# Side-chain choices in a nanobody against a NifU N-terminal domain protein

The target is a bacterial NIF system FeS cluster assembly NifU N-terminal domain-containing protein.

Target sequence: MNLEKSKKRIAKRVKMSRQGYPEITIEYFGKAAGCADGVSVKFCLEEGAEIQEQRFSSVIDAREDEAIQSAMVKIIERSEAMSVVQIEGVTAVG

Starting nanobody, numbered sequentially along the chain: QVQLVESGGGLVQTGDSLRLSCAASGRTSNIDLMGWFRQAPGKERELVAAIFLSSGRTYYADFAKGRFTISRDNAKNMLYLRMSSLKPEDTAVYYCAAFEYHLYEGGYTLTEYWGQGTQVTVSS

Co-folded model of the target and the binder:
């Protein structure tokens, strides 16, 4: 799936997100706000459940990485998540 | 499996242009992304530009936008970096790199291939 199609599918799921579980949380992180070195995808099956986390590192910018965006679409669509929350911006780490 | 050989580096003056070339050989059919990285003495290696081979989509570091152009000749298995308006701060060893993505249920892994690098020196 190309980058733009993947980004649009994720954005649609975030926009159309309902409250509840399962819940997916997407968080980009990096050394600077202008470039995401990676992304964290957290899955929580039900309230109070243990969070399962997947991390993806990018050699460019995770938000512009076709492979990462495509993988996230597959995770979101296979999860049957009720809610998809994206944390805004790039969380500084390091 | 994949060999990358850079060429085209050298000593140039501020404001000059230079074209780097990268010849790829071996089992290149599974490469998903190619790019140029650079490393100046005492600094970490940083991305300059990248191109996704299937889509042709390009990505540029901020310092490269408007000055550098990445391109590929699929028939010759060549990757190029055209650099213009060169500055002393562009002085670095420039590396060609290729990446093969392996998707799995929990994410992906990368197989990375790197060239030996070509020196670019920009004098005042």
């Amino acid at each position: 799936m190309n980058l733009e199609k993947s980004k649009k599918r994720i954005a649609k799921r975030v926009k159309m997100s309902r409250q509840g579980y399962p819940e997916i949380t997407i968080e980009y992180f990096g050394k600077a706000a202008g470039c995401a070195d990676g992304v964290s995808v957290k899955f929580c099956l039900e309230e109070g459940a243990e969070i399962q986390e997947q991390r993806f590192s990018s050699v460019i910018d995770a938000r512009e990485d076709e492979a990462i965006q495509s993988a996230m679409v597959k995770i979101i669509e296979r999860s049957e998540a009720m809610s998809v929350v994206q944390i805004e911006g790039v969380t500084a780490v390091g | 499996q994949v060999q990358l050989v850079e060429s085209g580096g050298g000593l140039v003056q501020t404001g000059d242009s230079l074209r780097l070339s990268c010849a790829a050989s071996g089992r290149t059919s599974n490469i998903d992304l190619m790019g140029w990285f650079r490393q100046a003495p005492g600094k970490e290696r940083e991305l300059v530009a990248a191109i996704f081979l299937s889509s042709g989509r390009t990505y540029y570091a901020d310092f490269a936008k408007g000055r550098f152009t990445i391109s590929r000749d699929n028939a010759k298995n060549m990757l190029y970096l055209r650099m213009s308006s060169l500055k002393p701060e562009d002085t670095a060893v420039y590396y060609c790199a290729a990446f093969e993505y392996h998707l799995y249920e929990g994410g992906y892994t990368l197989t990375e291939y790197w060239g030996q690098g070509t020196q670019v020196t920009v004098s005042s």

All structures and changes in binding described here are computed predictions, not measurements.

## 1. Binder position 59

The starting nanobody is the first template, the design against which a variant is judged. Its CDR2 residue Tyr59 rests against the target's Ile60, Asp61 and Glu64. What does p.Tyr59Val do?

Predicted affinity falls, and the template stays. The variant has no reliable pose, so its contacts are unknown. Valine is plausibly too short to cover what the ring covers.

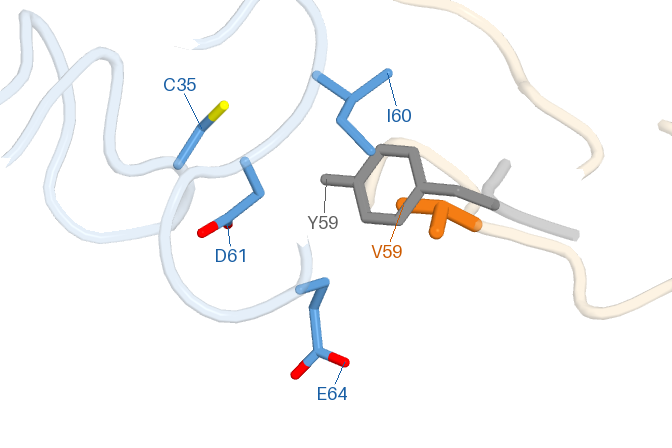
p.Tyr59Val beside target Ile60, Asp61 and Glu64, with the old side chain gray, the new one orange and target residues blue. Each close-up shows one of several predicted models, with close polar atoms joined by dashes; the text follows the consensus of the predictions, so the two can differ.

## 2. Binder position 99

Phe99 in CDR3 leans on the target's Val59. How does p.Phe99Leu fare?

It underperforms in silico and is dropped. No convincing binding arrangement emerges. Leucine is also hydrophobic, so the size or flat face of phenylalanine may be what counts.

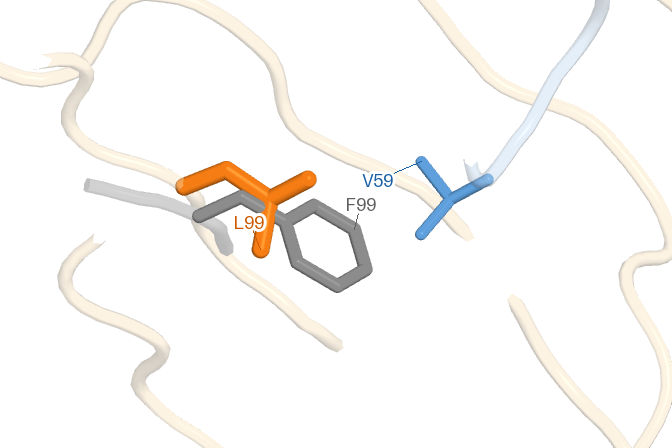
p.Phe99Leu next to target Val59.

## 3. Binder position 57

Arg57 in CDR2 touches the target's Leu3 and holds its Glu64 through a salt bridge and a hydrogen bond to the backbone. What follows from p.Arg57Pro?

Predicted binding is essentially unchanged, and the template keeps arginine. Proline retains only the contact with target Leu3. The polar links apparently add little, perhaps because water competes for them.

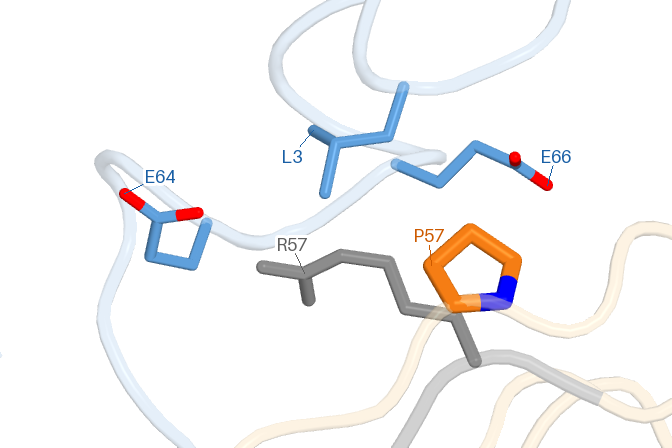
p.Arg57Pro with target Leu3, Glu64 and Glu66.

## 4. Binder position 108

Tyr108 in CDR3 lies against the target's Phe56 and Ile68 and hydrogen-bonds to the backbone of its Ser57. What is the effect of p.Tyr108Lys?

Predicted affinity rises, and this variant becomes the template. Lysine makes no lasting contact with the target, and binder Arg57 loses its salt bridge to target Glu64. However, binder Leu103 now reaches target Phe56 and Ala67. Removing the ring may let the loop settle more comfortably.

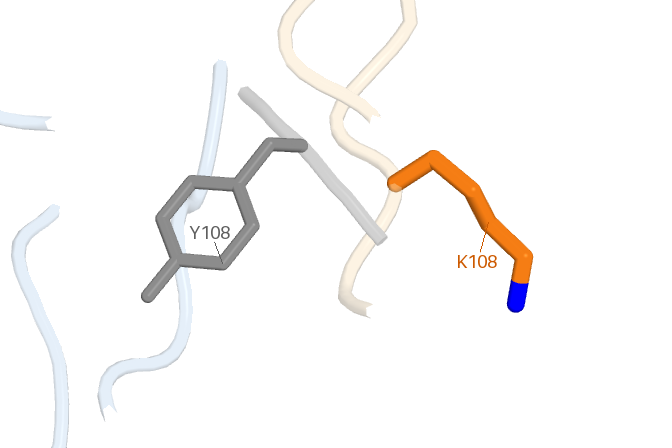
p.Tyr108Lys, with the old binder overlaid on the new pose and no target residue near enough to draw.

## 5. Binder position 110

Leu110 in CDR3 touches the target's Ser57. Does p.Leu110Arg make a difference?

The substitution is predicted to be harmless but brings no clear gain, so it is not kept. Arginine lies against target Val59 instead. Trading one contact for another at little cost suggests a permissive position.

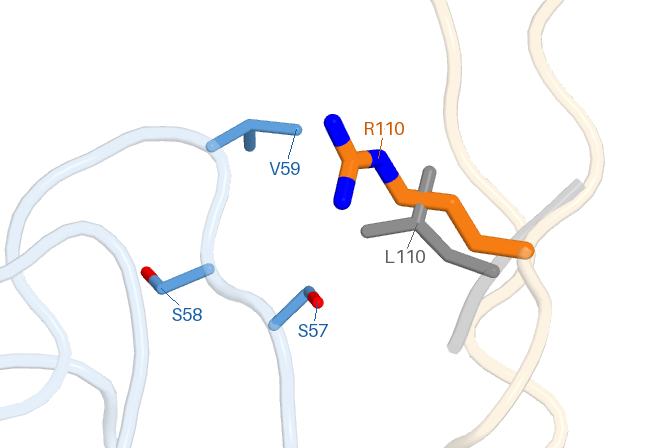
p.Leu110Arg near target Ser57, Ser58 and Val59.

## 6. Binder position 55

Ser55 in CDR2 hydrogen-bonds to the target's Glu66. What happens with p.Ser55Ala?

Predicted binding is sharply reduced, and serine stays. The variant cannot be placed on the target with confidence. Alanine differs only in lacking the hydroxyl, so the bond to the carboxylate is probably an important anchor.

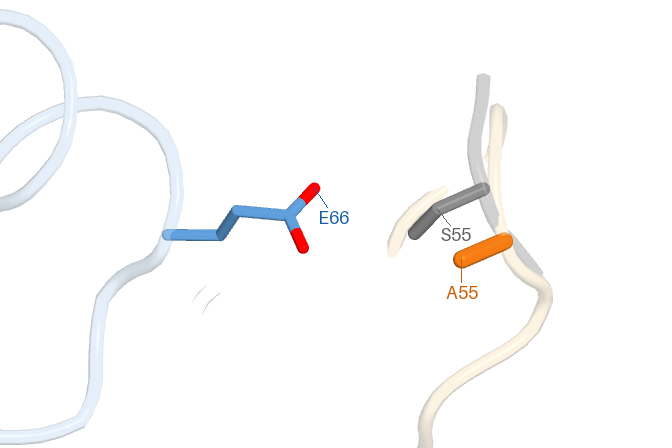
p.Ser55Ala beside target Glu66.

## 7. Binder position 108

Lys108 in the template's CDR3 has no persistent partner on the target. How does p.Lys108Asn compare?

It outperforms in silico and becomes the template. Asn108 forms a backbone-to-backbone hydrogen bond with target Arg55, rests on Phe56 and hydrogen-bonds to the backbone of Ser57. Binder Tyr101 also gains target Ile68, while binder Leu103 loses target Ala71. A compact polar residue seems to suit this target strand, whose backbone offers hydrogen-bonding partners.

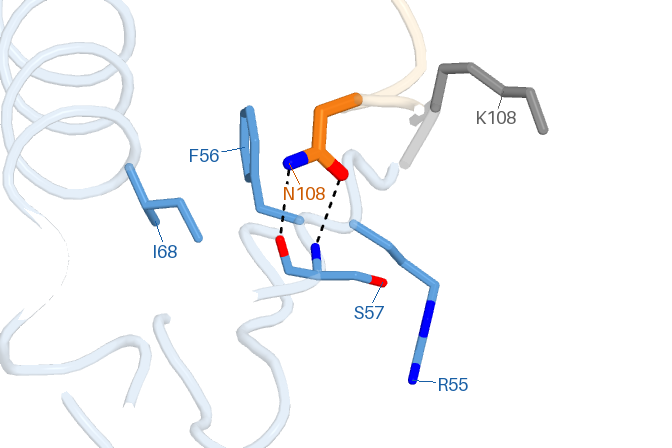
p.Lys108Asn with target Arg55, Phe56, Ser57 and Ile68.

## 8. Binder position 52

Phe52 in CDR2 sits against the target's Ile60, Asp65 and Glu66. What does p.Phe52Leu do to the complex?

It is predicted to destabilize the complex severely and is discarded. Leucine keeps no stable contact, and the hydrogen bond from binder Ser55 to target Glu66 disappears, although binder Leu33 picks up target Ile60. A broad aromatic ring probably fills this space and helps position the serine.

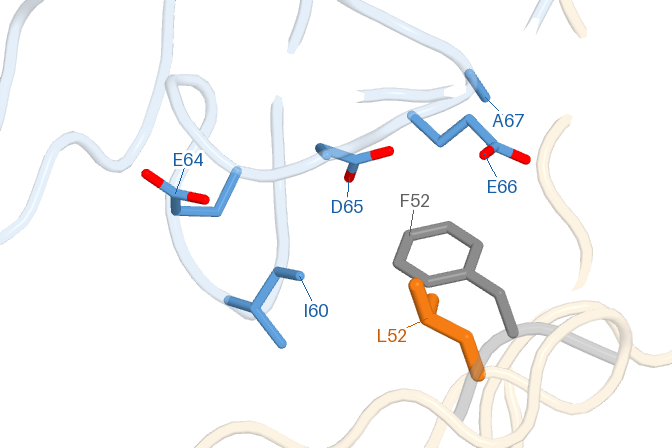
p.Phe52Leu among target Ile60, Glu64, Asp65, Glu66 and Ala67.

## 9. Binder position 108

Asn108 rests on the target's Phe56 and hydrogen-bonds to the backbones of its Arg55 and Ser57. What comes of p.Asn108Thr?

Predicted affinity falls steeply, so asparagine remains. Threonine preserves the contacts with target Arg55 and Phe56 but loses the bond to Ser57. That loss may contribute, as may threonine's branching at the beta carbon, which restricts the backbone shapes it can adopt.

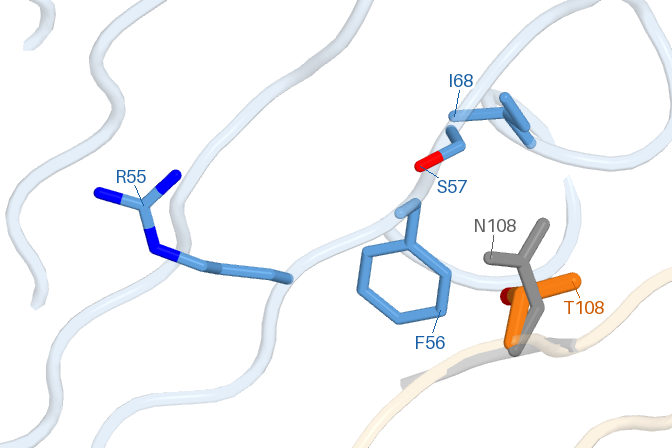
p.Asn108Thr beside target Arg55, Phe56, Ser57 and Ile68.

## 10. Binder position 103

Leu103 in CDR3 now touches only the target's Phe56. How does p.Leu103Trp fare?

Predicted binding is improved, and the variant takes over as template. Tryptophan covers target Phe56, Ala67, Ile68 and Ala71. These form a nonpolar patch between a strand and a helix, where the small alanines probably leave room for the double ring to bury more surface.

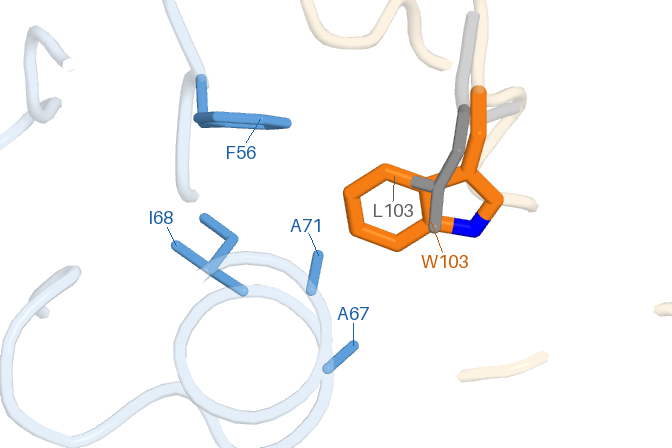
p.Leu103Trp with target Phe56, Ala67, Ile68 and Ala71.

## 11. Binder position 108

With Trp103 in the template, Asn108 still engages the target's Arg55, Phe56 and Ser57. What is the effect of p.Asn108Phe?

The substitution is predicted to be very harmful and is rejected. Phenylalanine touches target Phe56, Ala67 and Ile68, but both hydrogen bonds vanish. Binder Leu33 also loses target Val59, and binder Phe52 loses target Asp65 and Glu66. The ring may compete with Trp103 for the same patch and shift the nanobody, consistent with the earlier gain on removing tyrosine here.

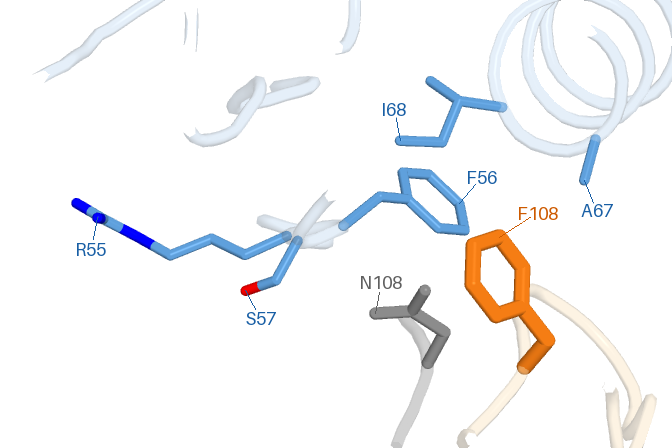
p.Asn108Phe among target Arg55, Phe56, Ser57, Ala67 and Ile68.

## 12. Binder position 108

Asn108 continues to contact the target's Phe56 and the backbones of its Arg55 and Ser57. What does p.Asn108Thr do now that the template carries Trp103?

It underperforms badly in silico, and the template stands. This time threonine keeps all three interactions, so the contacts do not explain the result. Losing the bond to target Ser57 is therefore unlikely to be the whole explanation in variant 9, and strain from the branched side chain remains a possibility.

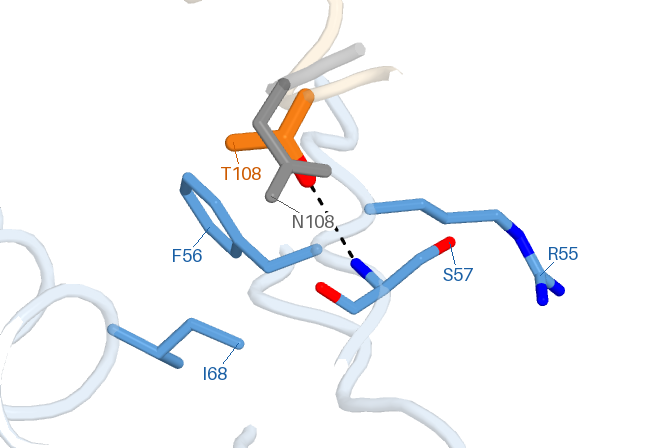
p.Asn108Thr in the Trp103 template, with target Arg55, Phe56, Ser57 and Ile68.

## 13. Binder position 52

Phe52 meets the target's Ile60, Asp65 and Glu66. What follows from p.Phe52Trp?

Predicted binding is about the same, and phenylalanine is retained. Tryptophan lies on target Asp65 and Ala67. Binder Leu33 loses target Val59, and binder Arg57 loses a salt bridge it has in this template with target Glu4. Taken with the leucine variant, this suggests that a large aromatic face matters more than its exact partners.

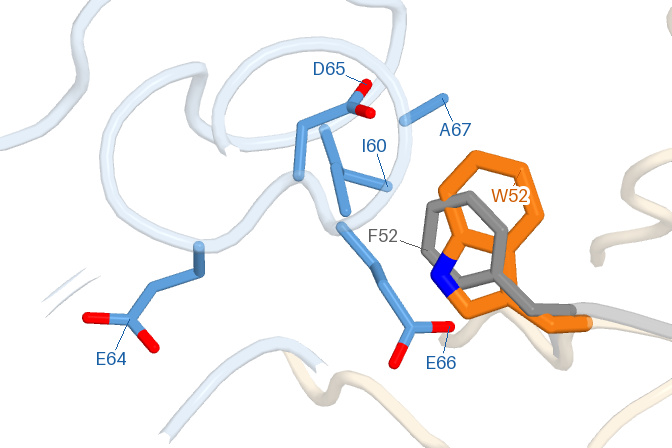
p.Phe52Trp near target Ile60, Glu64, Asp65, Glu66 and Ala67.

## 14. Binder position 59

Tyr59 still covers the target's Ile60, Asp61 and Glu64. How does p.Tyr59Glu compare?

Predicted affinity falls a long way, and tyrosine stays. There is no trustworthy pose to inspect. Like valine, glutamate lacks the ring, and it would also bring a negative charge toward two acidic target residues, which may explain the larger penalty.

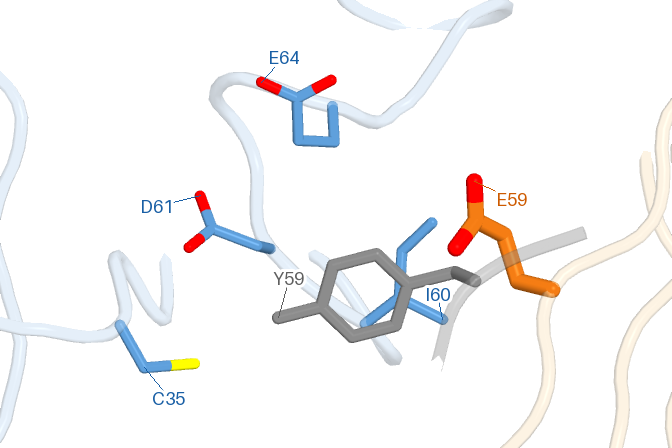
p.Tyr59Glu beside target Ile60, Asp61 and Glu64.

## 15. Binder position 33

Leu33 in CDR1 touches the target's Val59. What happens with p.Leu33Ser?

This is predicted to destabilize the complex greatly and is not carried forward. Serine has no steady partner. Binder Tyr59 slips off target Asp61 and Glu64, and binder Tyr101 no longer rests against target Asp65. Binder Phe37 reaches target Val59 and binder Asn108 hydrogen-bonds to target Gln54, without making up the loss. Leucine's nonpolar bulk seems to help seat the whole interface.

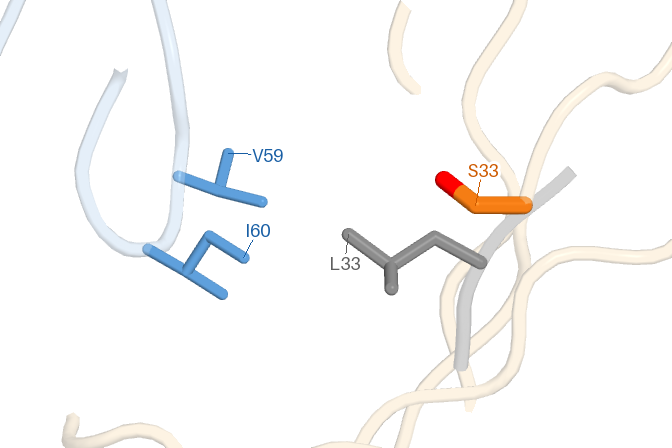
p.Leu33Ser next to target Val59 and Ile60.

## 16. Binder position 108

Asn108 lies along the target's strand at Arg55, Phe56 and Ser57. What comes of p.Asn108Val?

Predicted binding is greatly reduced, leaving the template as it is. Valine keeps only target Phe56, forming neither hydrogen bond, and binder Leu33 loses target Val59. Valine shares threonine's beta branch and has no polar group, which supports the idea that this shape fits poorly here.

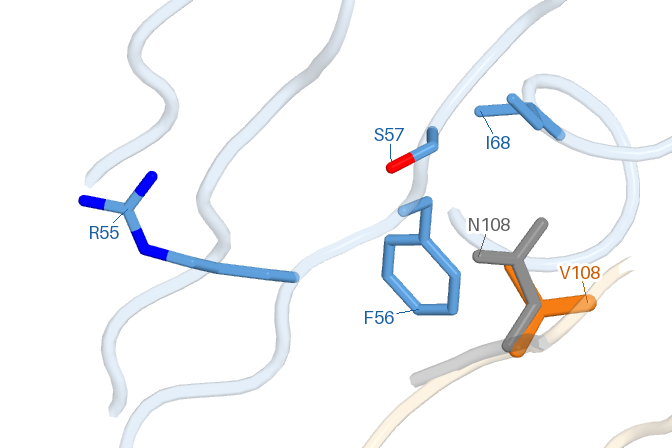
p.Asn108Val with target Arg55, Phe56, Ser57 and Ile68.

## 17. Binder position 101

Tyr101 in CDR3 hydrogen-bonds to the target's Asp65 and rests against both that residue and Ala67. What does p.Tyr101Glu do?

The substitution is predicted to be strongly harmful and is set aside. Glutamate puts a negative charge close to target Asp65. Binder Phe52 loses target Asp65 and Glu66, and binder Ser55 loses its bond to Glu66. Replacing a hydrogen-bond donor with a repelling charge probably pushes this part of the interface apart.

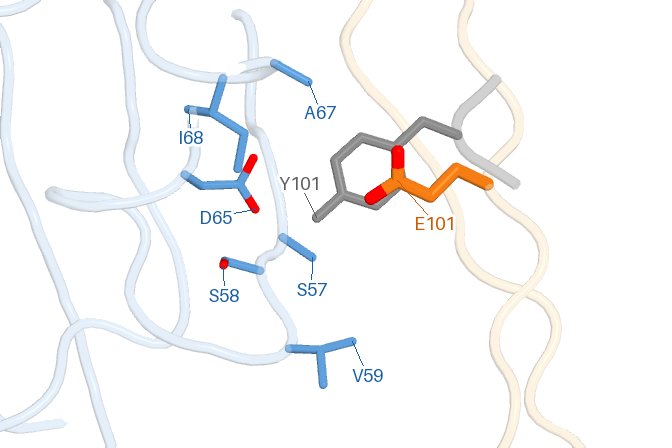
p.Tyr101Glu among target Ser57, Val59, Asp65, Ala67 and Ile68.

## 18. Binder position 101

Tyr101 has the same target partners, Asp65 and Ala67, including its hydrogen bond to the aspartate. How does p.Tyr101Trp fare?

Predicted affinity falls, though less than with glutamate, and tyrosine is kept. Tryptophan only grazes target Ser57, Asp65, Ala67 and Ile68, without the hydrogen bond, and binder Leu33 loses target Val59. The site appears to need tyrosine's particular combination of ring and hydroxyl.

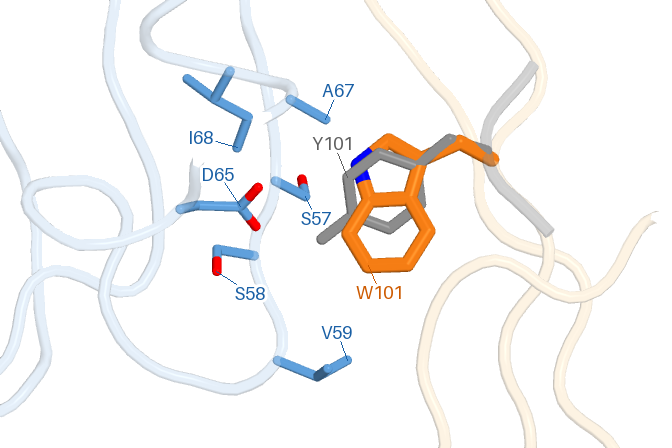
p.Tyr101Trp near target Ser57, Val59, Asp65, Ala67 and Ile68.

## The resulting design

The best design is variant 10, which carries p.Leu103Trp and p.Tyr108Asn, the latter reached by way of lysine. Its predicted binding is greatly improved over the starting nanobody, and confidence in its modelled interface is moderate.

Final sequence: QVQLVESGGGLVQTGDSLRLSCAASGRTSNIDLMGWFRQAPGKERELVAAIFLSSGRTYYADFAKGRFTISRDNAKNMLYLRMSSLKPEDTAVYYCAAFEYHWYEGGNTLTEYWGQGTQVTVSS

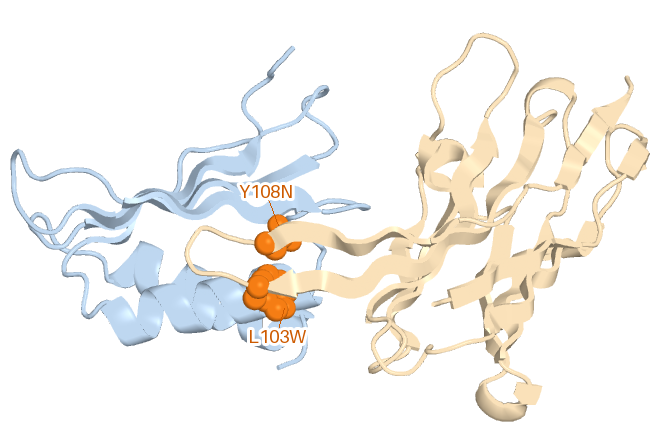
The whole final complex, with the target pale blue, the binder pale orange and the side chains that differ from the start as orange spheres.

## What this target wants from a binder

The predictions favor a large aromatic residue at binder position 103, where tryptophan covers the target's nonpolar patch of Phe56, Ala67, Ile68 and Ala71. Beside it, they favor asparagine at binder position 108, hydrogen-bonded to the backbone of the target strand at Arg55 and Ser57. Binder Gly106 adds another backbone bond to target Arg55.

Around target Val59 and Ile60, the models favor substantial hydrophobic side chains: binder Leu33 and Phe99 on the valine, and binder Phe52 and Tyr59 on the isoleucine. Tryptophan is tolerated at position 52. Framework Leu47 also touches target Ile60, but its importance is untested. The target's acidic stretch is best met by neutral hydrogen-bond donors among the residues tried, with binder Tyr101 at Asp65 and binder Ser55 at Glu66. Binder positions 57 and 110 look more forgiving, though each has only one substitution to judge by.

The predictions argue against aromatic or beta-branched residues at binder position 108, negative charge at 59 or 101, smaller side chains at 33, 52, 59 or 99, and losing the hydroxyl at 55 or 101.